# Shaping a nanobody against TonB

The starting design is a 118-residue nanobody (VHH) modelled against the energy transducer TonB from Flavobacteriaceae, possibly a single domain of that protein.

Target sequence: MSEKITAYVNKNFNKDLGSELGLSGINRINILFQINTKGDIVNIQARAPHPKLEEEAKAIIKSLPKMQPGTQRGKPVNVNYALPIIFQVQN

Starting nanobody: QVQLQESGGGLVQAGGSLRLSCAASGSISSFNYLGWYRQAPGKEREFVAAIINFDDIQYADSVKGRFTISRDNAKNTVYLQMNSLKPEDTAVYYCAVITQEDPDREYWGQGTQVTVSS

Predicted structure:
């Protein structure tokens, strides 16, 4: 499940943003969010080297298609998600 | 803690091939960065190749078409196949990984020397 969300973020992330912001090398965006019992994505937080990267990451997570809620023994549950995203700024 | 050990370096004539290995002490299937860097004497360390976020493979322009990064999750090993080697590829090659559990920390090996003679 987390690999599918990681792939979605990779596909939609603006790959030029890091270099435009003057970053170099290996960079991280640490994303936290919850999928609640209704399948909504809530409590999105992102930590990155620049606020524009944090805003981009949060926007991508908000754009995810509606998720099915996690279940435990057939009942929906909240699922907290930590998504570390790595990007390489080449020069 | 992740420990990394590179191997497969050596002396090779220009045009030759080498395969570098990086054996990890942990399961690499959960690592979201698996990469190779190199450093020649008196120069800054430079990016060579990486598998990023599990499926995004990137190469430095200077090695595209000659080098191939791959992994074997069952052996917890990352490879760098180096073909058509040139004297300018001479360097110490380092592997680097980032784990999902500690995404702010880079783990580095001690390096393996690659020397390409003309």
């Amino acid at each position: 499940m987390s690999e599918k969300i990681t792939a979605y973020v990779n596909k939609n992330f603006n790959k030029d943003l890091g270099s435009e912001l003057g970053l170099s090398g290996i960079n991280r965006i640490n994303i936290l969010f919850q999928i609640n019992t209704k399948g909504d994505i809530v409590n999105i937080q992102a930590r990155a080297p620049h606020p524009k990267l944090e805003e981009e990451a949060k926007a991508i997570i908000k754009s995810l298609p509606k998720m099915q809620p996690g279940t435990q023994r057939g009942k929906p549950v909240n699922v907290n998600y930590a998504l570390p995203i790595i990007f390489q700024v080449q020069n | 803690q992740v420990q990394l050990q590179e191997s497969g370096g050596g002396l090779v004539q220009a045009g030759g091939s080498l395969r570098l290995s990086c054996a990890a002490s942990g399961s690499i299937s959960s690592f979201n960065y698996l990469g190779w860097y190199r450093q020649a004497p008196g120069k800054e360390r430079e990016f060579v190749a990486a598998i990023i976020n599990f499926d995004d493979i990137q190469y430095a322009d200077s090695v595209k078409g000659r080098f191939t990064i791959s992994r074997d999750n069952a052996k917890n090993t990352v490879y760098l196949q180096m073909n058509s080697l040139k004297p300018e590829d001479t360097a110490v090659y380092y592997c680097a990984v980032i784990t999902q559990e500690d995404p702010d920390r880079e783990y580095w090996g001690q390096g393996t020397q690659v020397t390409v003679s003309s």

Numbering runs sequentially along each chain, without an antibody scheme. All structures and predicted changes in binding are computed, and none has been checked by measurement.

The nanobody sits against the target strand that carries P84, I86 and Q88. Its CDR1 and two framework aromatics, Y37 and F47, cover a patch stretching from target I26 to Q90. CDR2 reaches the helix bearing target T6 and N10, along with nearby K15, while acidic residues in CDR3 pair with target R28 and R47.

Each round replaces binder residues in the running best, initially this design, and compares the variant with it.

## 1. N32->I + Q100->I

In CDR1, N32 hydrogen-bonds to the backbone of target P84 and rests on I86. In CDR3, Q100 also lies against that proline. What happens when both amides become isoleucine?

The pair is predicted to be advantageous and becomes the running best. I32 gives up the hydrogen bond but packs against target P84 and I86, I100 keeps the proline contact, and binder Y33 now packs against target Q88. Nonpolar side chains plausibly suit this greasy patch, though neither replacement can be credited separately.

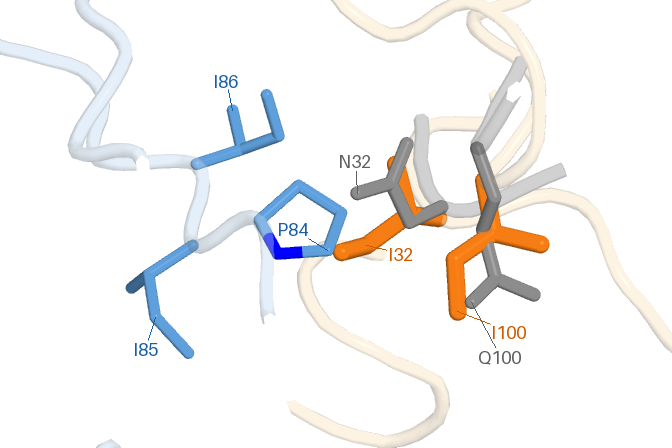
N32->I + Q100->I beside target P84, I85 and I86, with old side chains in gray, new ones in orange and target residues in blue. Throughout, dashed lines are the polar contacts of just the one model drawn; some don't hold up in repeat predictions, and the text doesn't count them.

## 2. I32->F + D55->L

The newly installed I32 covers target P84 and I86, while D55 in CDR2 has no lasting contact. How do an aromatic ring and a leucine fare here?

The variant ranks far lower, with no reliable binding pose. Phenylalanine may crowd the strand, or losing the aspartate may disturb CDR2.

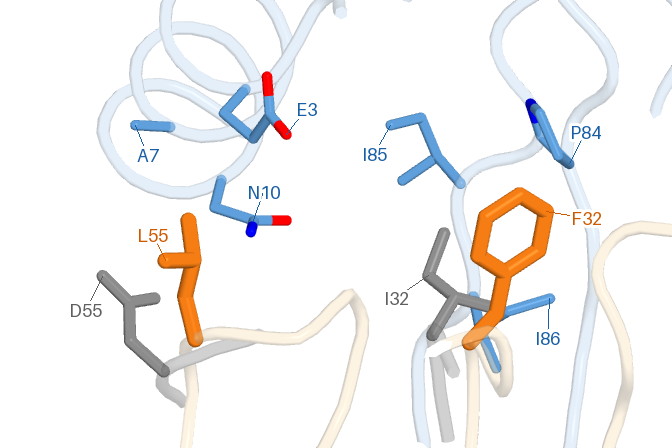
I32->F + D55->L with target E3, A7, N10, P84, I85 and I86.

## 3. S29->L + I98->Q

S29 in CDR1 only grazes target E3, and I98 in CDR3 lies on target I26 and I86. What follows from making the first nonpolar and the second polar?

The prediction is severely damaging, and no dependable complex emerges. An amide is probably a poor partner for two isoleucines, although L29 could also contribute.

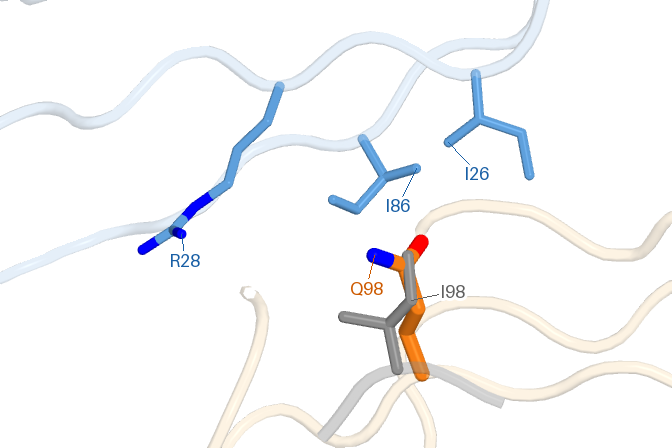
I98->Q near target I26, R28 and I86.

## 4. Q58->I + D104->E

Q58 in CDR2 lightly brushes target Q88 and Q90, and D104 in CDR3 forms a salt bridge with target R47. Where do an isoleucine and a longer acid leave the design?

It ranks far lower and cannot be placed with confidence. Isoleucine offers the target glutamines no side-chain hydrogen bonds, and glutamate shifts the charge outward; either might matter.

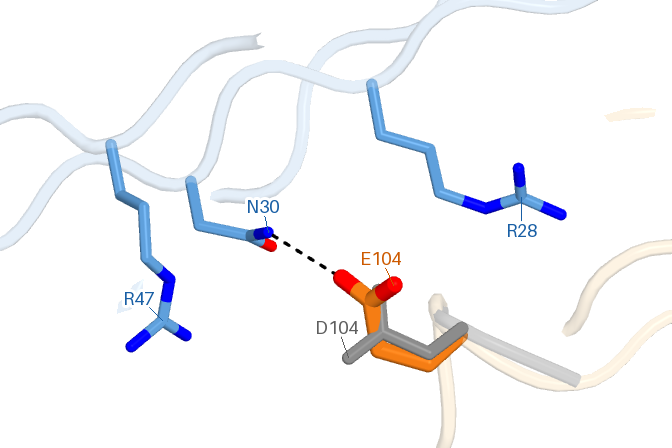
D104->E near target R28, N30 and R47.

## 5. I98->E + I100->H

I98 contacts target I26 and I86, and I100 contacts target P84. How does the interface respond to an acid and a histidine?

This combination is predicted to be very damaging, leaving the pose uncertain. Burying a charge against isoleucines is a likely cost, and histidine adds further polarity beside the proline.

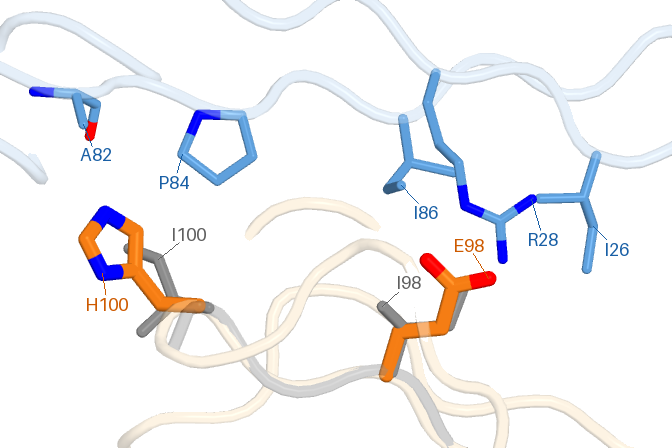
I98->E + I100->H, overlaid on the earlier design's pose, with target I26, R28, A82, P84 and I86.

## 6. F31->M + I100->A

F31 in CDR1 makes no consistent target contact, whereas I100 leans on target P84. What does trimming both side chains do?

The variant ranks higher and takes over as the running best. M31 stays clear of the target, A100 only skims P84, and binder Q58 gains a hydrogen bond to target Q90. Bulk at position 100 seems unnecessary, but the replaced residues' contacts do not explain the gain.

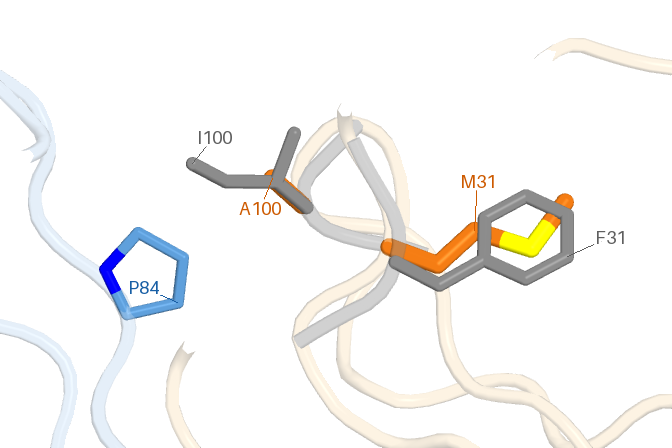
F31->M + I100->A with target P84.

## 7. F54->S + Y59->W

Both sites belong to CDR2. F54 lies against the target helix at E3 and T6, and Y59 hydrogen-bonds to target Q90 through its own backbone. What comes of removing one ring and enlarging the other?

The design ranks much lower. W59 preserves the backbone bond and binder N53 packs against target N10, but S54 loses touch with the target. Uncovering the helix is the likelier cost, though the tryptophan may share the blame.

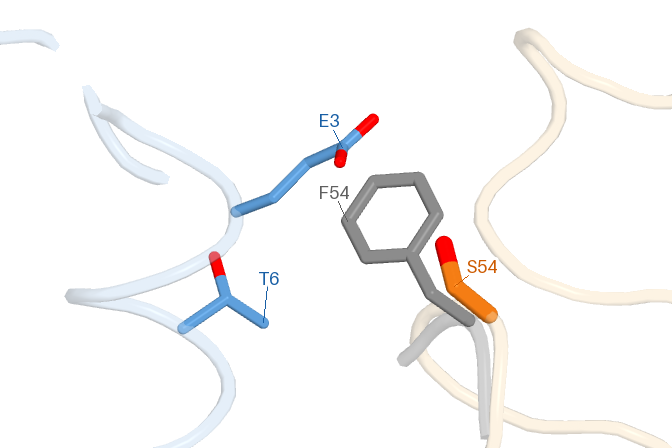
F54->S beside target E3 and T6.

## 8. Y33->W + A100->P

Y33 in CDR1 spans target I26, I86 and Q88 and hydrogen-bonds to the last of these. A100 has only a glancing contact with target P84. How do tryptophan and proline compare?

They are predicted to be highly damaging, with no trustworthy pose. Tryptophan is larger and lacks the tyrosine hydroxyl, while proline could distort CDR3.

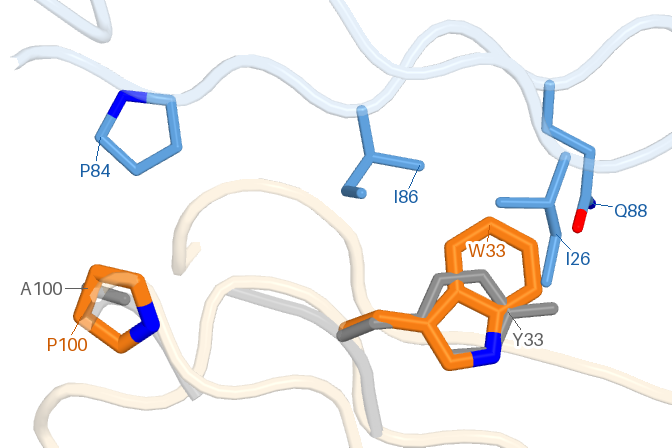
Y33->W + A100->P, overlaid on the earlier design's pose, with target I26, P84, I86 and Q88.

## 9. Y33->G + Q58->L

Y33 again starts against target I26, I86 and Q88, and Q58 hydrogen-bonds to target Q88 and Q90. What happens with glycine and leucine in their places?

The variant ranks far lower, and the nanobody docks differently. G33 makes no stable contact, and L58 lands on target Q45, A46 and R47. Removing two partners of target Q88 together probably releases the original arrangement.

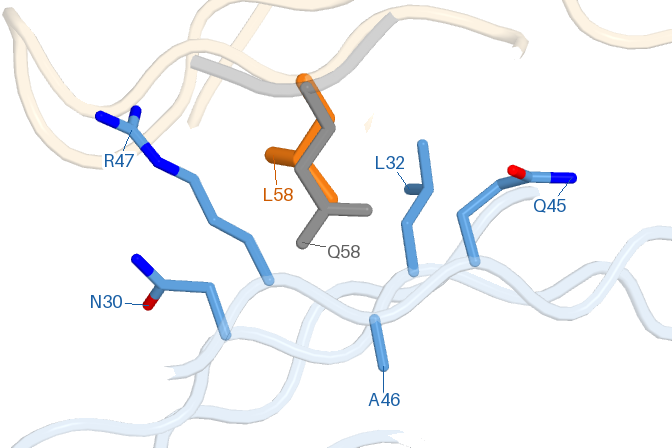
Q58->L, with the earlier binder overlaid on the variant's pose, near target N30, L32, Q45, A46 and R47.

## 10. Y33->W + D55->L

Y33 holds its contacts with target I26, I86 and Q88, while D55 has no regular partner. What is the result of pairing these two previously seen replacements?

The predicted effect is strongly damaging, and the model settles on no convincing pose. Both W33 variants end this way, suggesting a poor fit for the larger ring, but so do both L55 variants, so the cause remains open.

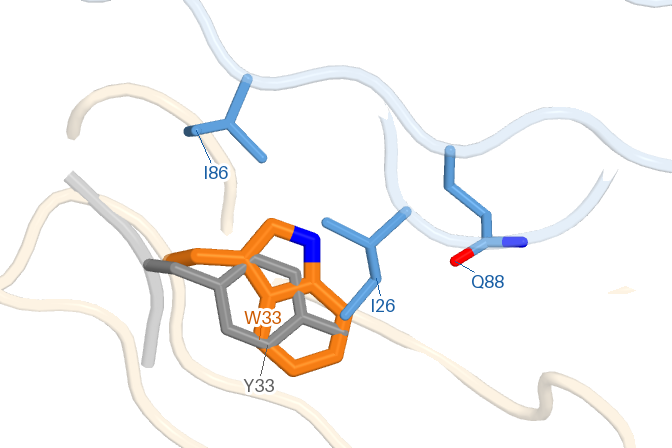
Y33->W beside target I26, I86 and Q88.

## 11. Q58->N + E101->A

Q58 bonds to target Q88 and Q90, and E101 in CDR3 has no persistent contact. What changes with a shorter amide and one less charge?

The design falls far lower in rank. Neither new residue engages the target, and binder Y33 and I52 stop packing against target Q88, although binder N53 gains packing on target N10. Asparagine appears too short to bridge the glutamines; an indirect effect of A101 is also possible.

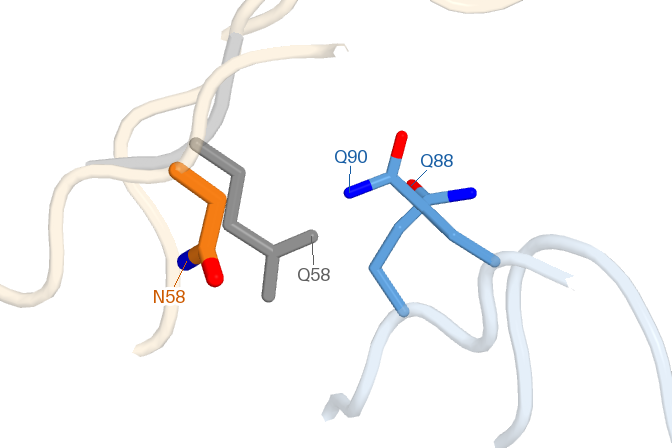
Q58->N beside target Q88 and Q90.

## 12. Y59->K + E106->Y

The backbone of Y59 bonds to target Q90, and E106 in CDR3 forms a salt bridge with target R28. How does the design take a lysine and a tyrosine?

The pair is predicted to be very damaging, and no credible pose is found. Tyrosine cannot reproduce the charge pairing with R28, a plausible cause, though lysine might also unsettle CDR2.

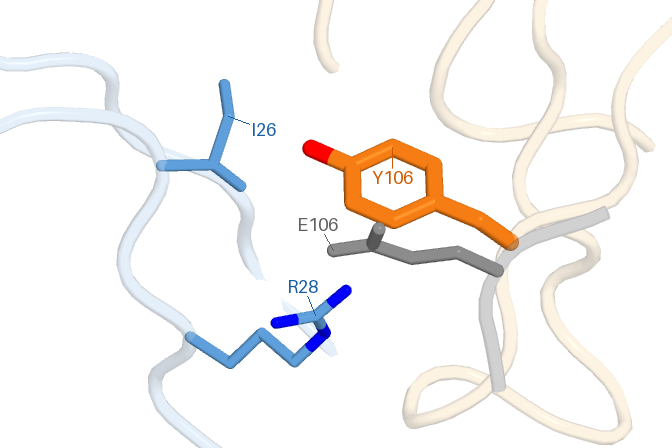
E106->Y near target I26 and R28.

## 13. I98->L + D104->E

I98 touches target I26 and I86, and D104 pairs with target R47. What do two chemically conservative replacements bring?

The variant ranks lower. L98 keeps target I86 but loses I26, and E104 switches to target R28. Binder N53 gains packing on target N10, but binder Y33 no longer packs against target Q88, and binder Q58 loses both hydrogen bonds. Small changes in shape seem to carry across the interface.

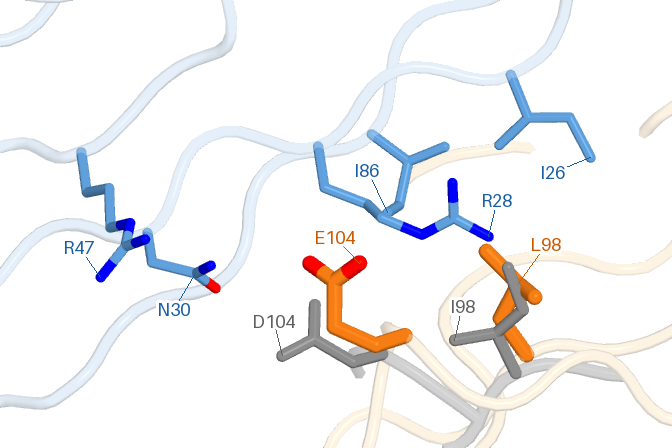
I98->L + D104->E with target I26, R28, N30, R47 and I86.

## 14. I32->L + D56->S

I32 sits on target P84 and I86, while D56 in CDR2 forms a salt bridge with target K15. How do leucine and serine perform?

The prediction is heavily damaging. L32 touches the same residues, but S56 trades the salt bridge for a hydrogen bond to target N10. Binder Q58 also loses its bond to target Q88, and binder D104 its bridge to target R47. The missing charge is a reasonable suspect, though leucine's different branching may count too.

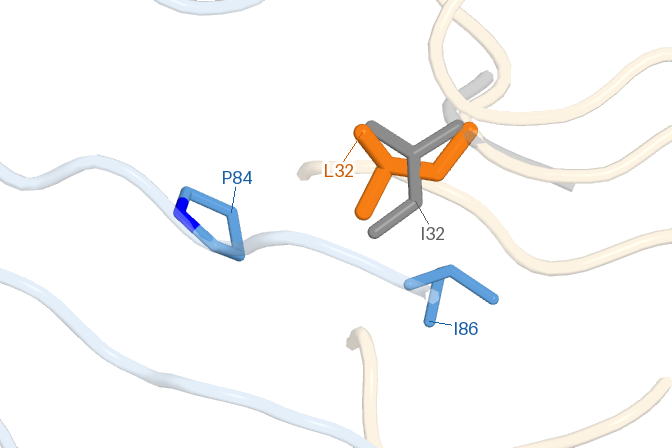
I32->L beside target P84 and I86.

## 15. F54->Y + D56->E

F54 rests on target E3 and T6, and D56 pairs with target K15. What is the effect of adding a hydroxyl to one and a methylene to the other?

This pair is predicted to be advantageous and is carried forward as the running best. Y54 retains the helix contacts. E56 keeps the K15 salt bridge while also packing against and hydrogen-bonding to target N10, where binder N53 gains packing too. The longer acid seems able to serve both partners, although the tyrosine may share the credit.

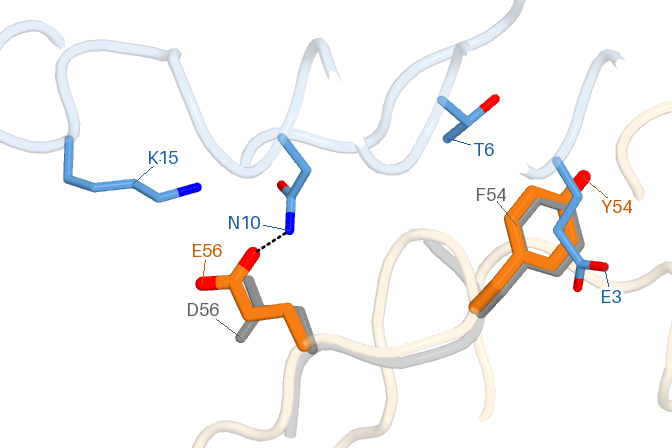
F54->Y + D56->E with target E3, T6, N10 and K15.

## 16. E56->D + P103->F

E56 engages target N10 and K15. P103 in CDR3 lies on target P84, and its backbone hydrogen-bonds to target R28. What happens when aspartate returns alongside a new ring?

The variant ranks much lower. F103 keeps the backbone bond and spreads over target R28, N30, P84, I85 and I86. However, D56 holds only target N10, and binder Q58 loses a hydrogen bond to target Q88. Broader packing apparently fails to offset the lost salt bridge or the loss of proline's rigidity.

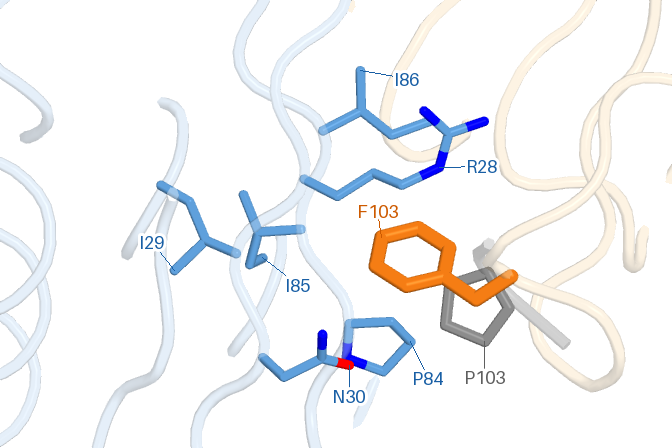
P103->F among target R28, I29, N30, P84, I85 and I86.

## 17. E56->N + Q58->N

E56 links target N10 and K15, while Q58 bonds to target Q90 and to both the side chain and backbone of Q88. How do two asparagines compare?

They are predicted to be severely damaging. N56 merely brushes target N10, and N58 hardly reaches target Q90. Both are shorter and N56 is uncharged, which probably explains why their polar links disappear.

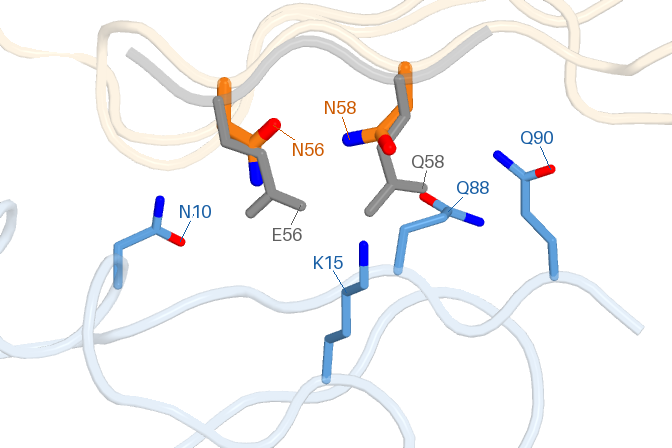
E56->N + Q58->N with target N10, K15, Q88 and Q90.

## 18. Y33->Q + P103->F

Y33 covers target I26, I86 and Q88, and P103 contacts target R28 and P84. What results from taking an aromatic ring from CDR1 and adding one to CDR3?

The design ranks far lower, without a well-defined pose. Since F103 allows a pose in round 16, suspicion falls on Q33, which can hydrogen-bond but lacks tyrosine's broad face.

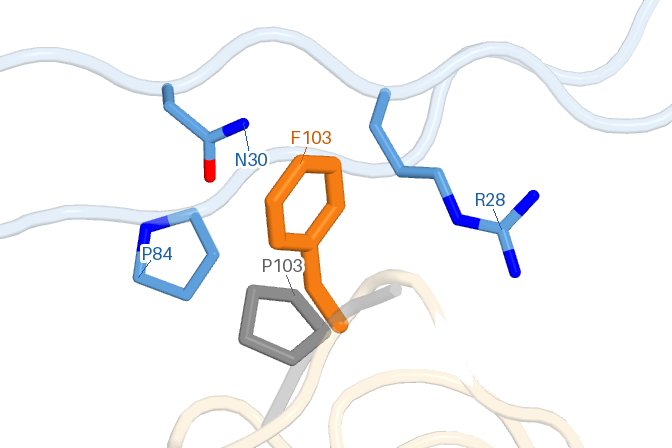
P103->F, overlaid on the earlier design's pose, with target R28, N30 and P84.

## 19. I52->V + D104->E

I52 in CDR2 packs against target I86 and Q88, and D104 now only grazes target R28 and N30. What follows from shortening one and lengthening the other?

The variant ranks far lower. E104 gains a hydrogen bond to target N30 and a salt bridge with target R47, but V52 loses target Q88, and binder Q58 loses its bond to target Q90. Contacts around the two glutamines may matter more than those gained by CDR3.

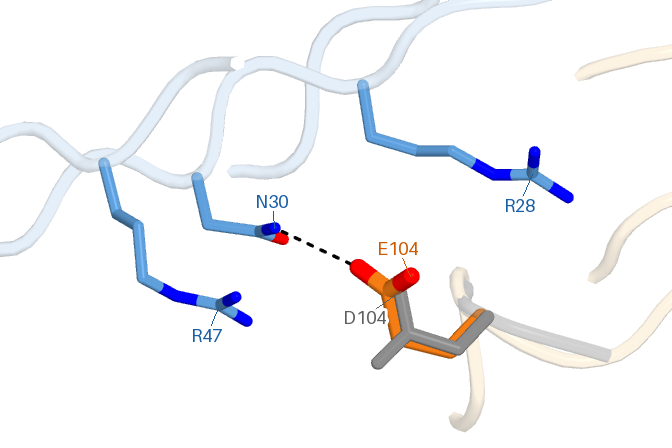
D104->E near target R28, N30 and R47.

## The resulting design

The overall best comes from round 15. It carries F31->M + N32->I + F54->Y + D56->E + Q100->A and ranks far higher than the start, with a confidently predicted interface.

Final nanobody: QVQLQESGGGLVQAGGSLRLSCAASGSISSMIYLGWYRQAPGKEREFVAAIINYDEIQYADSVKGRFTISRDNAKNTVYLQMNSLKPEDTAVYYCAVITAEDPDREYWGQGTQVTVSS

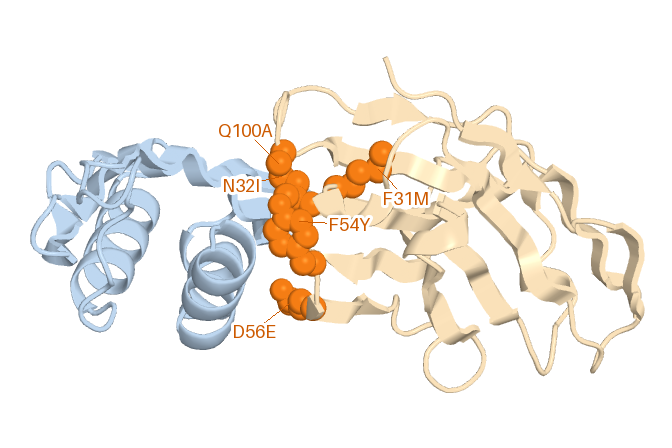
The whole final complex, with the target in pale blue, the binder in pale orange and side chains that differ from the start as orange spheres.

## What this target wants

The predictions favor close nonpolar packing over target I26, P84 and I86, supplied by binder I32, Y33, I52, I98 and P103. Tyrosine at 33 also hydrogen-bonds to target Q88, and alanine is enough at 100.

Around that core, they favor side chains with the reach to meet their partners. Binder Q58 bridges target Q88 and Q90, supported by F47 and the backbone of Y59. Binder N53 bonds to target N10 and the backbone of I86, and an aromatic ring at 54 covers target E3 and T6. Binder glutamates at 56 and 106 answer target K15 and R28.

Every round changes two residues, so individual preferences remain inferences. With that caution, the predictions argue against replacing Y33, putting polar residues at 98, shortening or removing the amide at 58, and neutralizing 56 or 106. Extra contacts from F103 or E104 come with no better ranking, so the favored designs preserve the packed core and the polar links on either side together.